User: The target is the group I intron-associated PD-(D/E)XK endonuclease from Caldifermentibacillus hisashii.

Target sequence: MANEAITKGRHAELIAITALLANGWTVMEPTAPDVYDLGITRPGSTEFRRVQVKMARLRHKDGTDWVVVNGTRNNGEYYGTDEIDYFIGVHDGVAYMFKNRGLSEYWCKPSELDERWTRLDASITNLSEAI

Starting nanobody, numbered sequentially: QVQLAETGGGLVQPGGARTLSCAASESISKFRLMGWYRQAPGKPRELVAEITKSDRTFYGDSLKGRFTISRDNAANTVNLQMNNLAPEDTALYYCNADIKRDGELYSYWGQGTQVTVSS

Predicted structure:
């Protein structure tokens, strides 16, 4: 049986891949483990963007629920903005993309996710509009 | 090629106040999210404040309500009012702005402005 943490991490990555494809990105995975989980490009672009996928956590603080994405590596160091371009936080099966700002954590109220982060709709019907 | 320029930094005594201003080379109405972040030596960068296109605001947890972010459309700036400053607020303060164009998210940083609170 696969390790539960490994399975949940891969599941979040597959959600992110599906959402990115539906939004017109070309998606690549490094053959060997690297600082990023995914590489992405737009059709017609030479720019390669590095993505770290994170499973978001729900945290209660000061009477309010928060969706939290950890911006640090396993050793506690944050991802440099020269290493990772985007995070994708997966919350309730939905991928939300935002820029790496070099923060240790990213906090957002559930009601404000679409305003502060970019929701990646996983519906394939968005492909023609993304171009 | 958005350019952001921070002003308003400098030396301040404990308990003092200061307003930082971030001027943008494009209309601030085009940005979906603008904000202030800070980094002290040897510490990770942290959120100070963000303001959305709809003027919703978000603040870093450690600020204890001492800071206020606002939009000034006439001056085309996003401002950070800082009150009751303490030595732990000493940091390089950066302005950041996000814009969504053609389905892609772009992010721009200013050069930063130093705020130093004497101990």
């Amino acid at each position: 049986m696969a390790n539960e943490a490994i399975t949940k991490g891969r599941h979040a990555e597959l959600i992110a891949i599906t959402a990115l494809l539906a939004n017109g990105w070309t998606v690549m995975e490094p053959t060997a483990p690297d600082v990023y989980d995914l590489g992405i490009t737009r059709p017609g672009s030479t720019e390669f963007r590095r993505v770290q996928v994170k499973m978001a956590r729900l945290r209660h603080k000061d009477g309010t629920d928060w969706v939290v994405v950890n911006g640090t590596r396993n050793n506690g160091e944050y991802y440099g903005t020269d290493e990772i371009d985007y995070f994708i936080g997966v919350h309730d099966g939905v991928a939300y993309m935002f820029k790496n700002r070099g923060l240790s954590e990213y906090w957002c109220k559930p009601s404000e996710l679409d305003e502060r982060w970019t929701r990646l709709d996983a519906s394939i019907t968005n492909l023609s509009e993304a171009i | 090629q958005v350019q952001l320029a921070e002003t308003g930094g400098g030396l301040v005594q404990p308990g003092g106040a200061r307003t930082l201003s971030c001027a943008a080379s494009e209309s601030i109405s085009k940005f979906r999210l603008m904000g202030w972040y800070r980094q002290a030596p040897g510490k990770p960068r942290e959120l100070v404040a963000e303001i959305t296109k709809s003027d919703r605001t978000f603040y870093g947890d450690s600020l204890k309500g001492r800071f206020t972010i606002s939009r000034d459309n006439a001056a085309n700036t996003v401002n950070l009012q800082m009150n009751n400053l303490a030595p732990e607020d000493t940091a390089l303060y950066y302005c950041n702005a996000d814009i969504k164009r053609d389905g892609e998210l772009y992010s721009y940083w200013g050069q930063g402005t130093q705020v130093t609170v004497s101990s």

All structures and binding outcomes here are computer predictions, not measurements. What does T52K/F58D do to the nanobody?

Advisor: Both positions lie in CDR2, where T52 hydrogen-bonds to target E115 and F58 rests against target E112 and R116. Predicted binding is far weaker, with no reliable pose. Lysine may crowd the site, or aspartate may repel E112, but this round cannot separate the two.

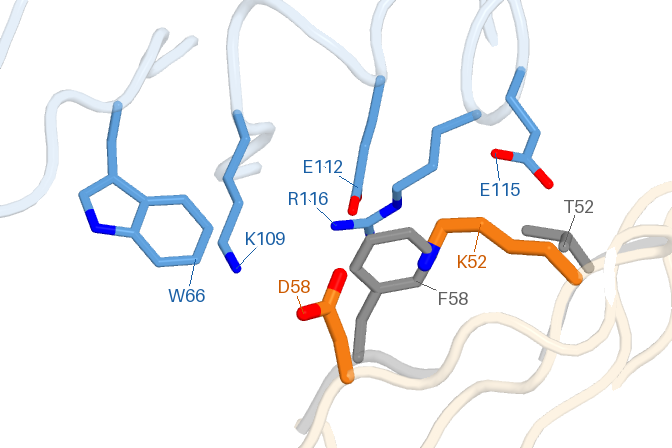
T52K/F58D near target E112, E115 and R116, with old side chains gray, new ones orange and target residues blue. Only one of the repeated predictions is pictured each time, with dashes for its possible hydrogen bonds; some don't hold up in repeat predictions, and the text doesn't count them.

User: What about L33S?

Advisor: This CDR1 leucine only grazes target R101 and R116. Predicted binding is reduced. Serine still brushes R101, and binder R32 gains a hydrogen bond to target T118, but binder N96 loses its bond to R101. The leucine may help position its neighbors.

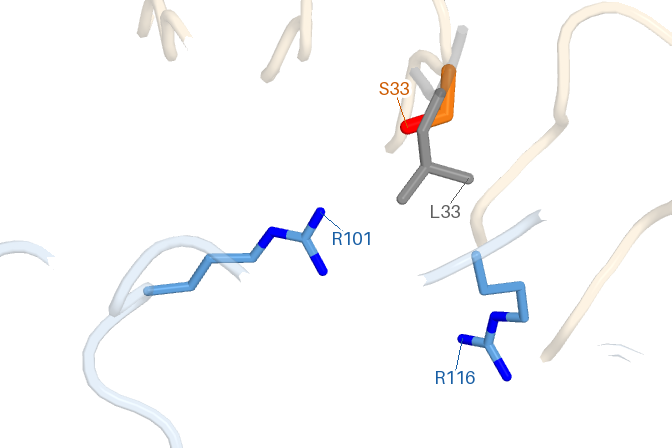
L33S beside target R101 and R116.

User: And L33A?

Advisor: The same lightly touching leucine is replaced, and predicted binding is much weaker. No dependable pose emerges. That fits a supporting role for leucine, though the contacts don't explain why alanine fares worse than serine.

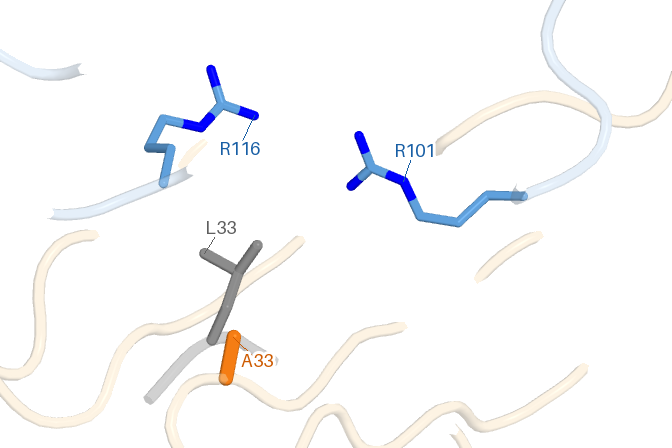
L33A beside target R101 and R116.

User: How does L33D/R56H fare?

Advisor: L33 sits at the edge of target R101 and R116, while R56 in CDR2 forms salt bridges with target E112 and E115. The pair weakens predicted binding. D33 gains a salt bridge to R101, but H56 only skims E112 and R116. The pose moves, bringing binder L47 against target R101 and L103 and costing binder Y37 its hydrogen bond to R101. The lost CDR2 bridges may contribute, although replacing L33 is also costly alone.

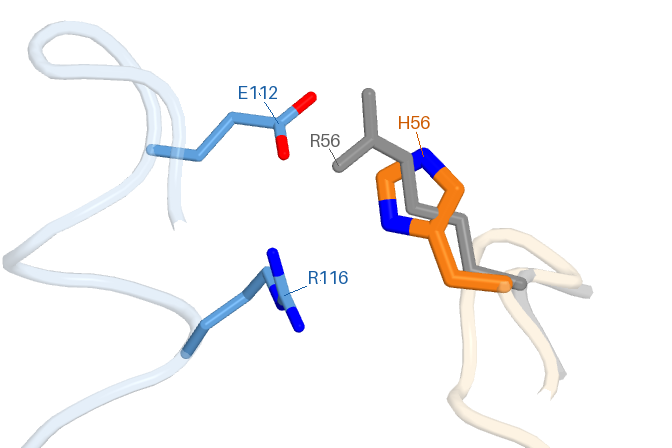
R56H with target E112 and R116, the two binders overlaid.

User: What happens with T52Y/L105K?

Advisor: T52 bonds to target E115. In CDR3, L105 lies against target F98 and K99, and its backbone hydrogen-bonds to target Y86. Predicted binding is greatly reduced, and the model cannot place the binder with confidence. Tyrosine could be too bulky, or lysine could be unwelcome beside K99.

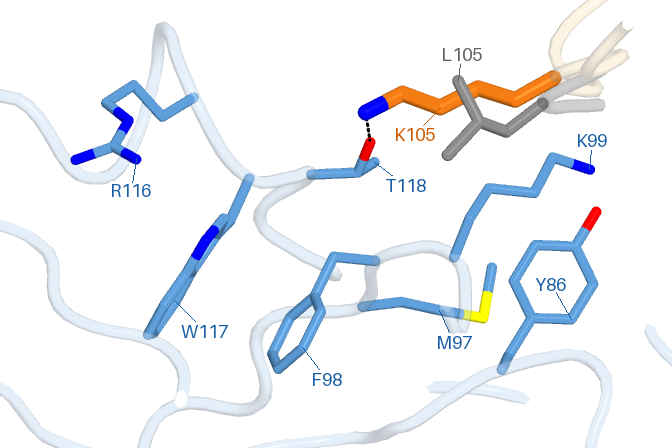
L105K among target Y86, F98 and K99.

User: What does G103K do?

Advisor: This CDR3 glycine hydrogen-bonds through its backbone to target R42. Predicted binding is essentially unchanged. Lysine keeps that bond and adds one to the backbone of target E129, which apparently brings little net benefit. The starting nanobody remains the best design so far.

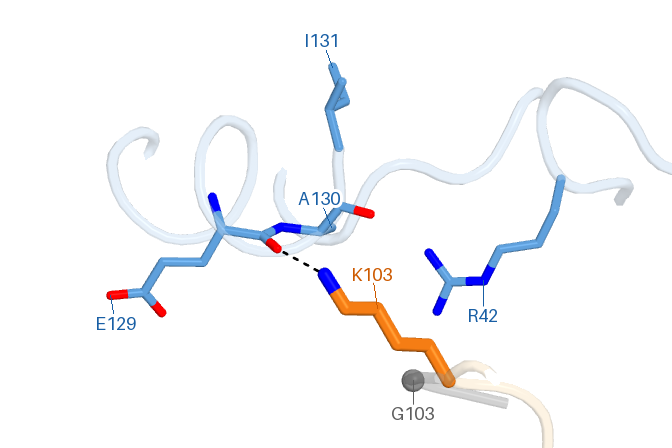
G103K near target R42 and E129.

User: And T52N/F58D?

Advisor: These again replace the threonine bonded to target E115 and the ring against target E112 and R116. Predicted binding is far weaker, with no trustworthy pose. F58D is shared with the first round, which makes it a suspect, but both rounds also remove T52.

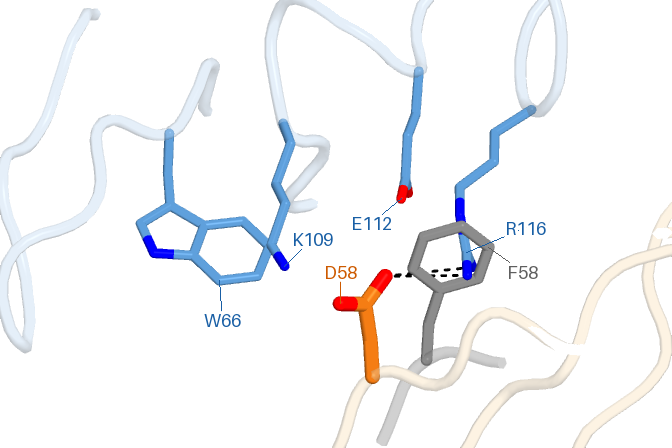
F58D near target W66, E112 and R116.

User: What about L105I?

Advisor: The leucine touches target F98 and K99, with a backbone bond to target Y86. Predicted binding is stronger. Isoleucine keeps the bond and packs against Y86 and K99, so its earlier branching may suit this hydrophobic patch. L105I is carried forward in the best design so far.

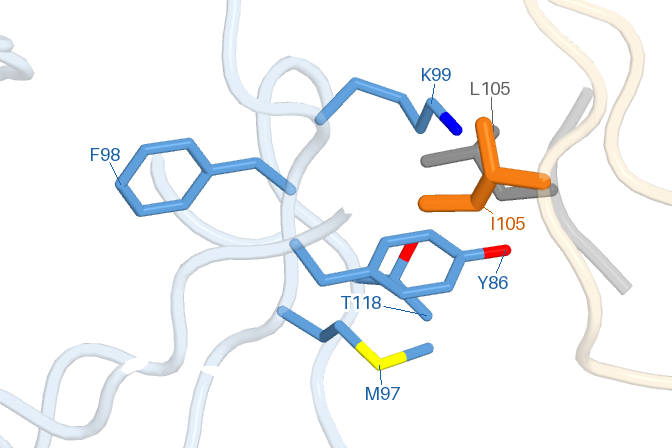
L105I among target Y86, F98 and K99.

User: What does K53R change?

Advisor: K53 is in CDR2 but makes no lasting contact with the target. Predicted binding stays about the same. Arginine finds no partner either, which probably explains why, and the mutation is not kept.

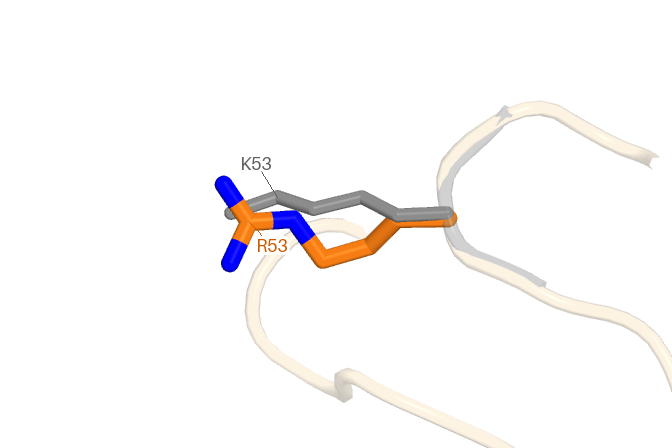
K53R, with no target residue close enough to draw.

User: How about E104R?

Advisor: This CDR3 glutamate lies against target W25 and forms a salt bridge with target R49. The mutation reduces predicted binding. Arginine loses both contacts and sits against target R42, placing two positive charges together. This basic patch appears to prefer an acid.

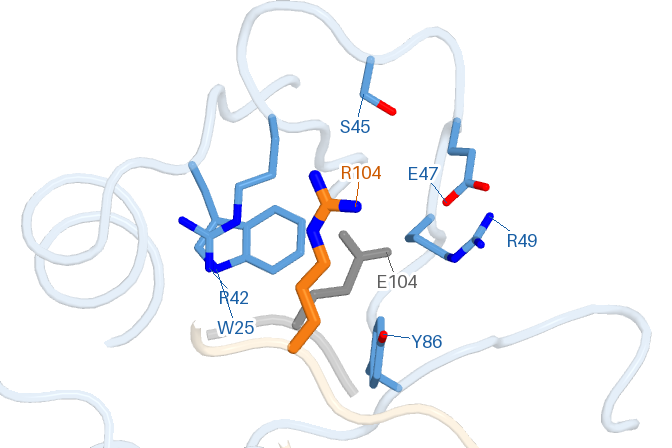
E104R near target W25, R42 and R49.

User: What comes of R56K/G103A?

Advisor: R56 bridges to target E112 and E115, and G103 now only grazes target W25 and R42. Predicted binding is improved. K56 keeps the E115 salt bridge and packs on E112, while A103 adds a faint contact with target M97. Lysine preserves the charge and alanine may steady the loop, but neither can be credited alone. Both join L105I in the best design so far.

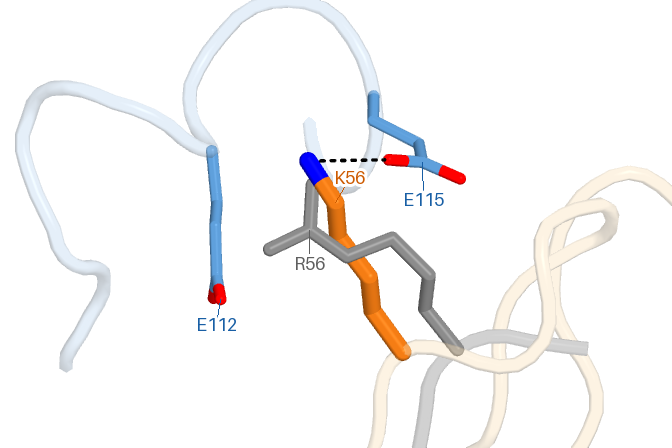
R56K beside target E112 and E115.

User: What if I105L restores the leucine?

Advisor: I105 packs against target Y86 and K99, with its backbone bonded to Y86. Predicted binding is weaker. Leucine keeps those contacts and adds target F98, while binder R32 switches partners along the target backbone. The contacts don't explain the loss, but the preference for isoleucine now holds in both directions.

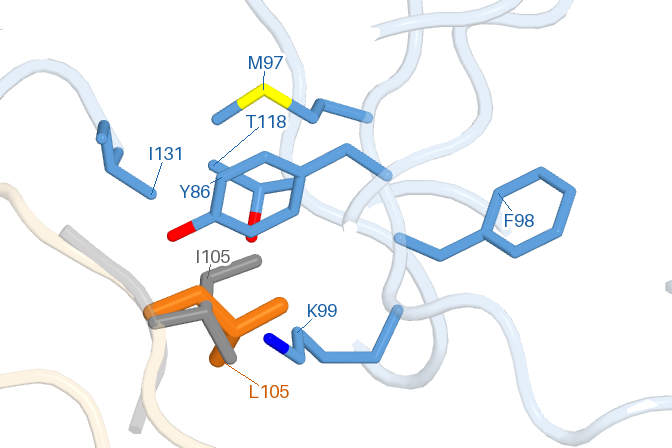
I105L among target Y86, F98 and K99.

User: And E50R/I105W?

Advisor: E50 in CDR2 forms a salt bridge with target R116, and I105 sits against target Y86 and K99. Predicted binding is much weaker, and no convincing pose is found. Arginine would face a like charge and tryptophan may not fit, so either could be responsible.

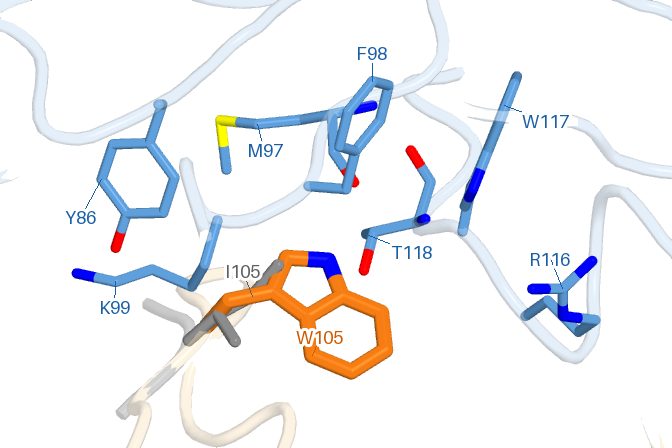
I105W overlaid on the earlier design's pose, near target Y86, F98 and K99.

User: What does F58I do?

Advisor: In the best design so far, F58 packs against target W66 and R116. Predicted binding comes out stronger. Isoleucine keeps both contacts, and the surroundings adjust. Binder T52 now touches R116, binder R32 bonds to target T118, and binder E50 gains a salt bridge to target R101 as binder N96 and D98 lose their links to it. A smaller hydrophobic side chain may let CDR2 settle more snugly. F58I is carried forward.

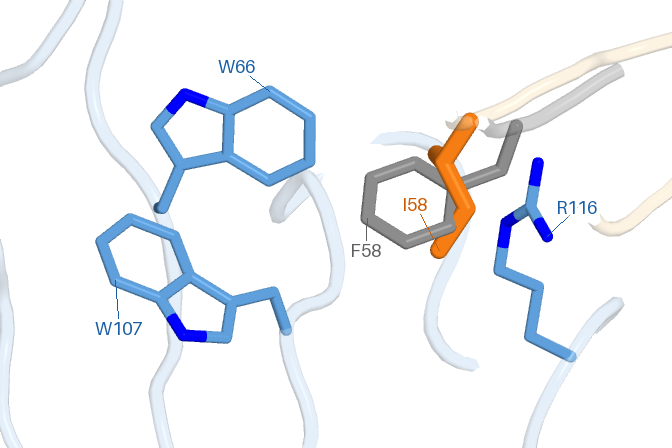
F58I near target W66, W107 and R116.

User: What about D102G?

Advisor: D102 in CDR3 hydrogen-bonds to target R42 through its backbone. Predicted binding barely changes. Glycine has no persistent target contact, suggesting that this bond matters little. D102 stays.

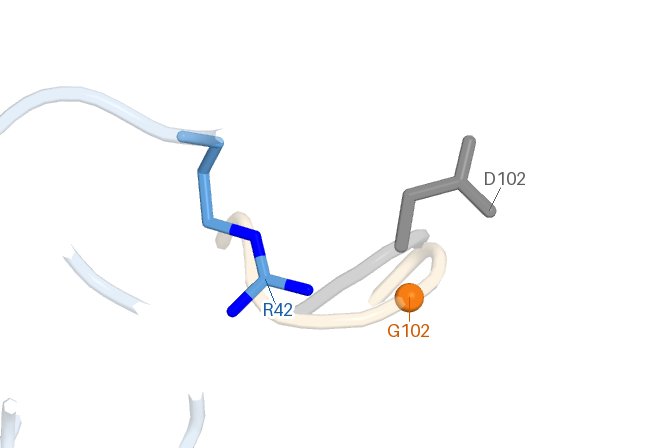
D102G beside target R42.

User: And S54K?

Advisor: S54 in CDR2 hydrogen-bonds to target E115 through both backbone and side chain. Predicted binding is about unchanged. Lysine gives up those bonds and lies against E115, where packing and opposite charge may compensate. The mutation is not adopted.

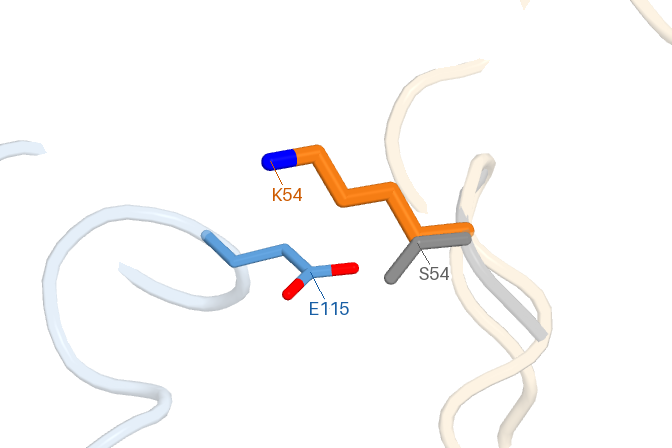
S54K beside target E115.

User: Which design is best overall?

Advisor: The nanobody carrying R56K/F58I/G103A/L105I, whose predicted binding is far stronger than the start's, with a confidently modelled interface.

Its sequence: QVQLAETGGGLVQPGGARTLSCAASESISKFRLMGWYRQAPGKPRELVAEITKSDKTIYGDSLKGRFTISRDNAANTVNLQMNNLAPEDTALYYCNADIKRDAEIYSYWGQGTQVTVSS

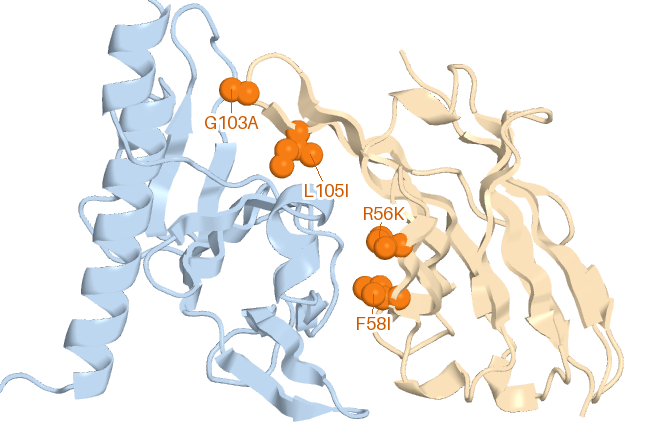
The final complex, with the target pale blue, the binder pale orange and mutated side chains as orange spheres.

User: What does this target want from a binder?

Advisor: The predictions favor matched charges and medium-sized hydrophobic side chains. In CDR2, that means isoleucine at 58 against target W66 and R116, and an acid at 50 bridging target R101 and R116. The best design also has a small polar T52 bonded to target E115 and a positive K56 beside target E112. Of these positions, only 58 is changed alone, so the other preferences are less certain.

In CDR3, the predictions favor an acid at 104 facing target R42 and R49, and isoleucine at 105 against target Y86, F98 and K99. Framework residues Y37, R45 and W109 hold the target loop around R101, and R32 in CDR1 bonds to target R116 and T118, though none of these is varied. Binder positions 53, 54, 102 and 103 tolerate the substitutions tried.

The predictions argue against a positive charge at binder position 104 and against replacing L33, despite its slight contact. They also disfavor the paired mutations that replace T52 alongside F58D or L105K, or that combine E50R with a bulky I105W.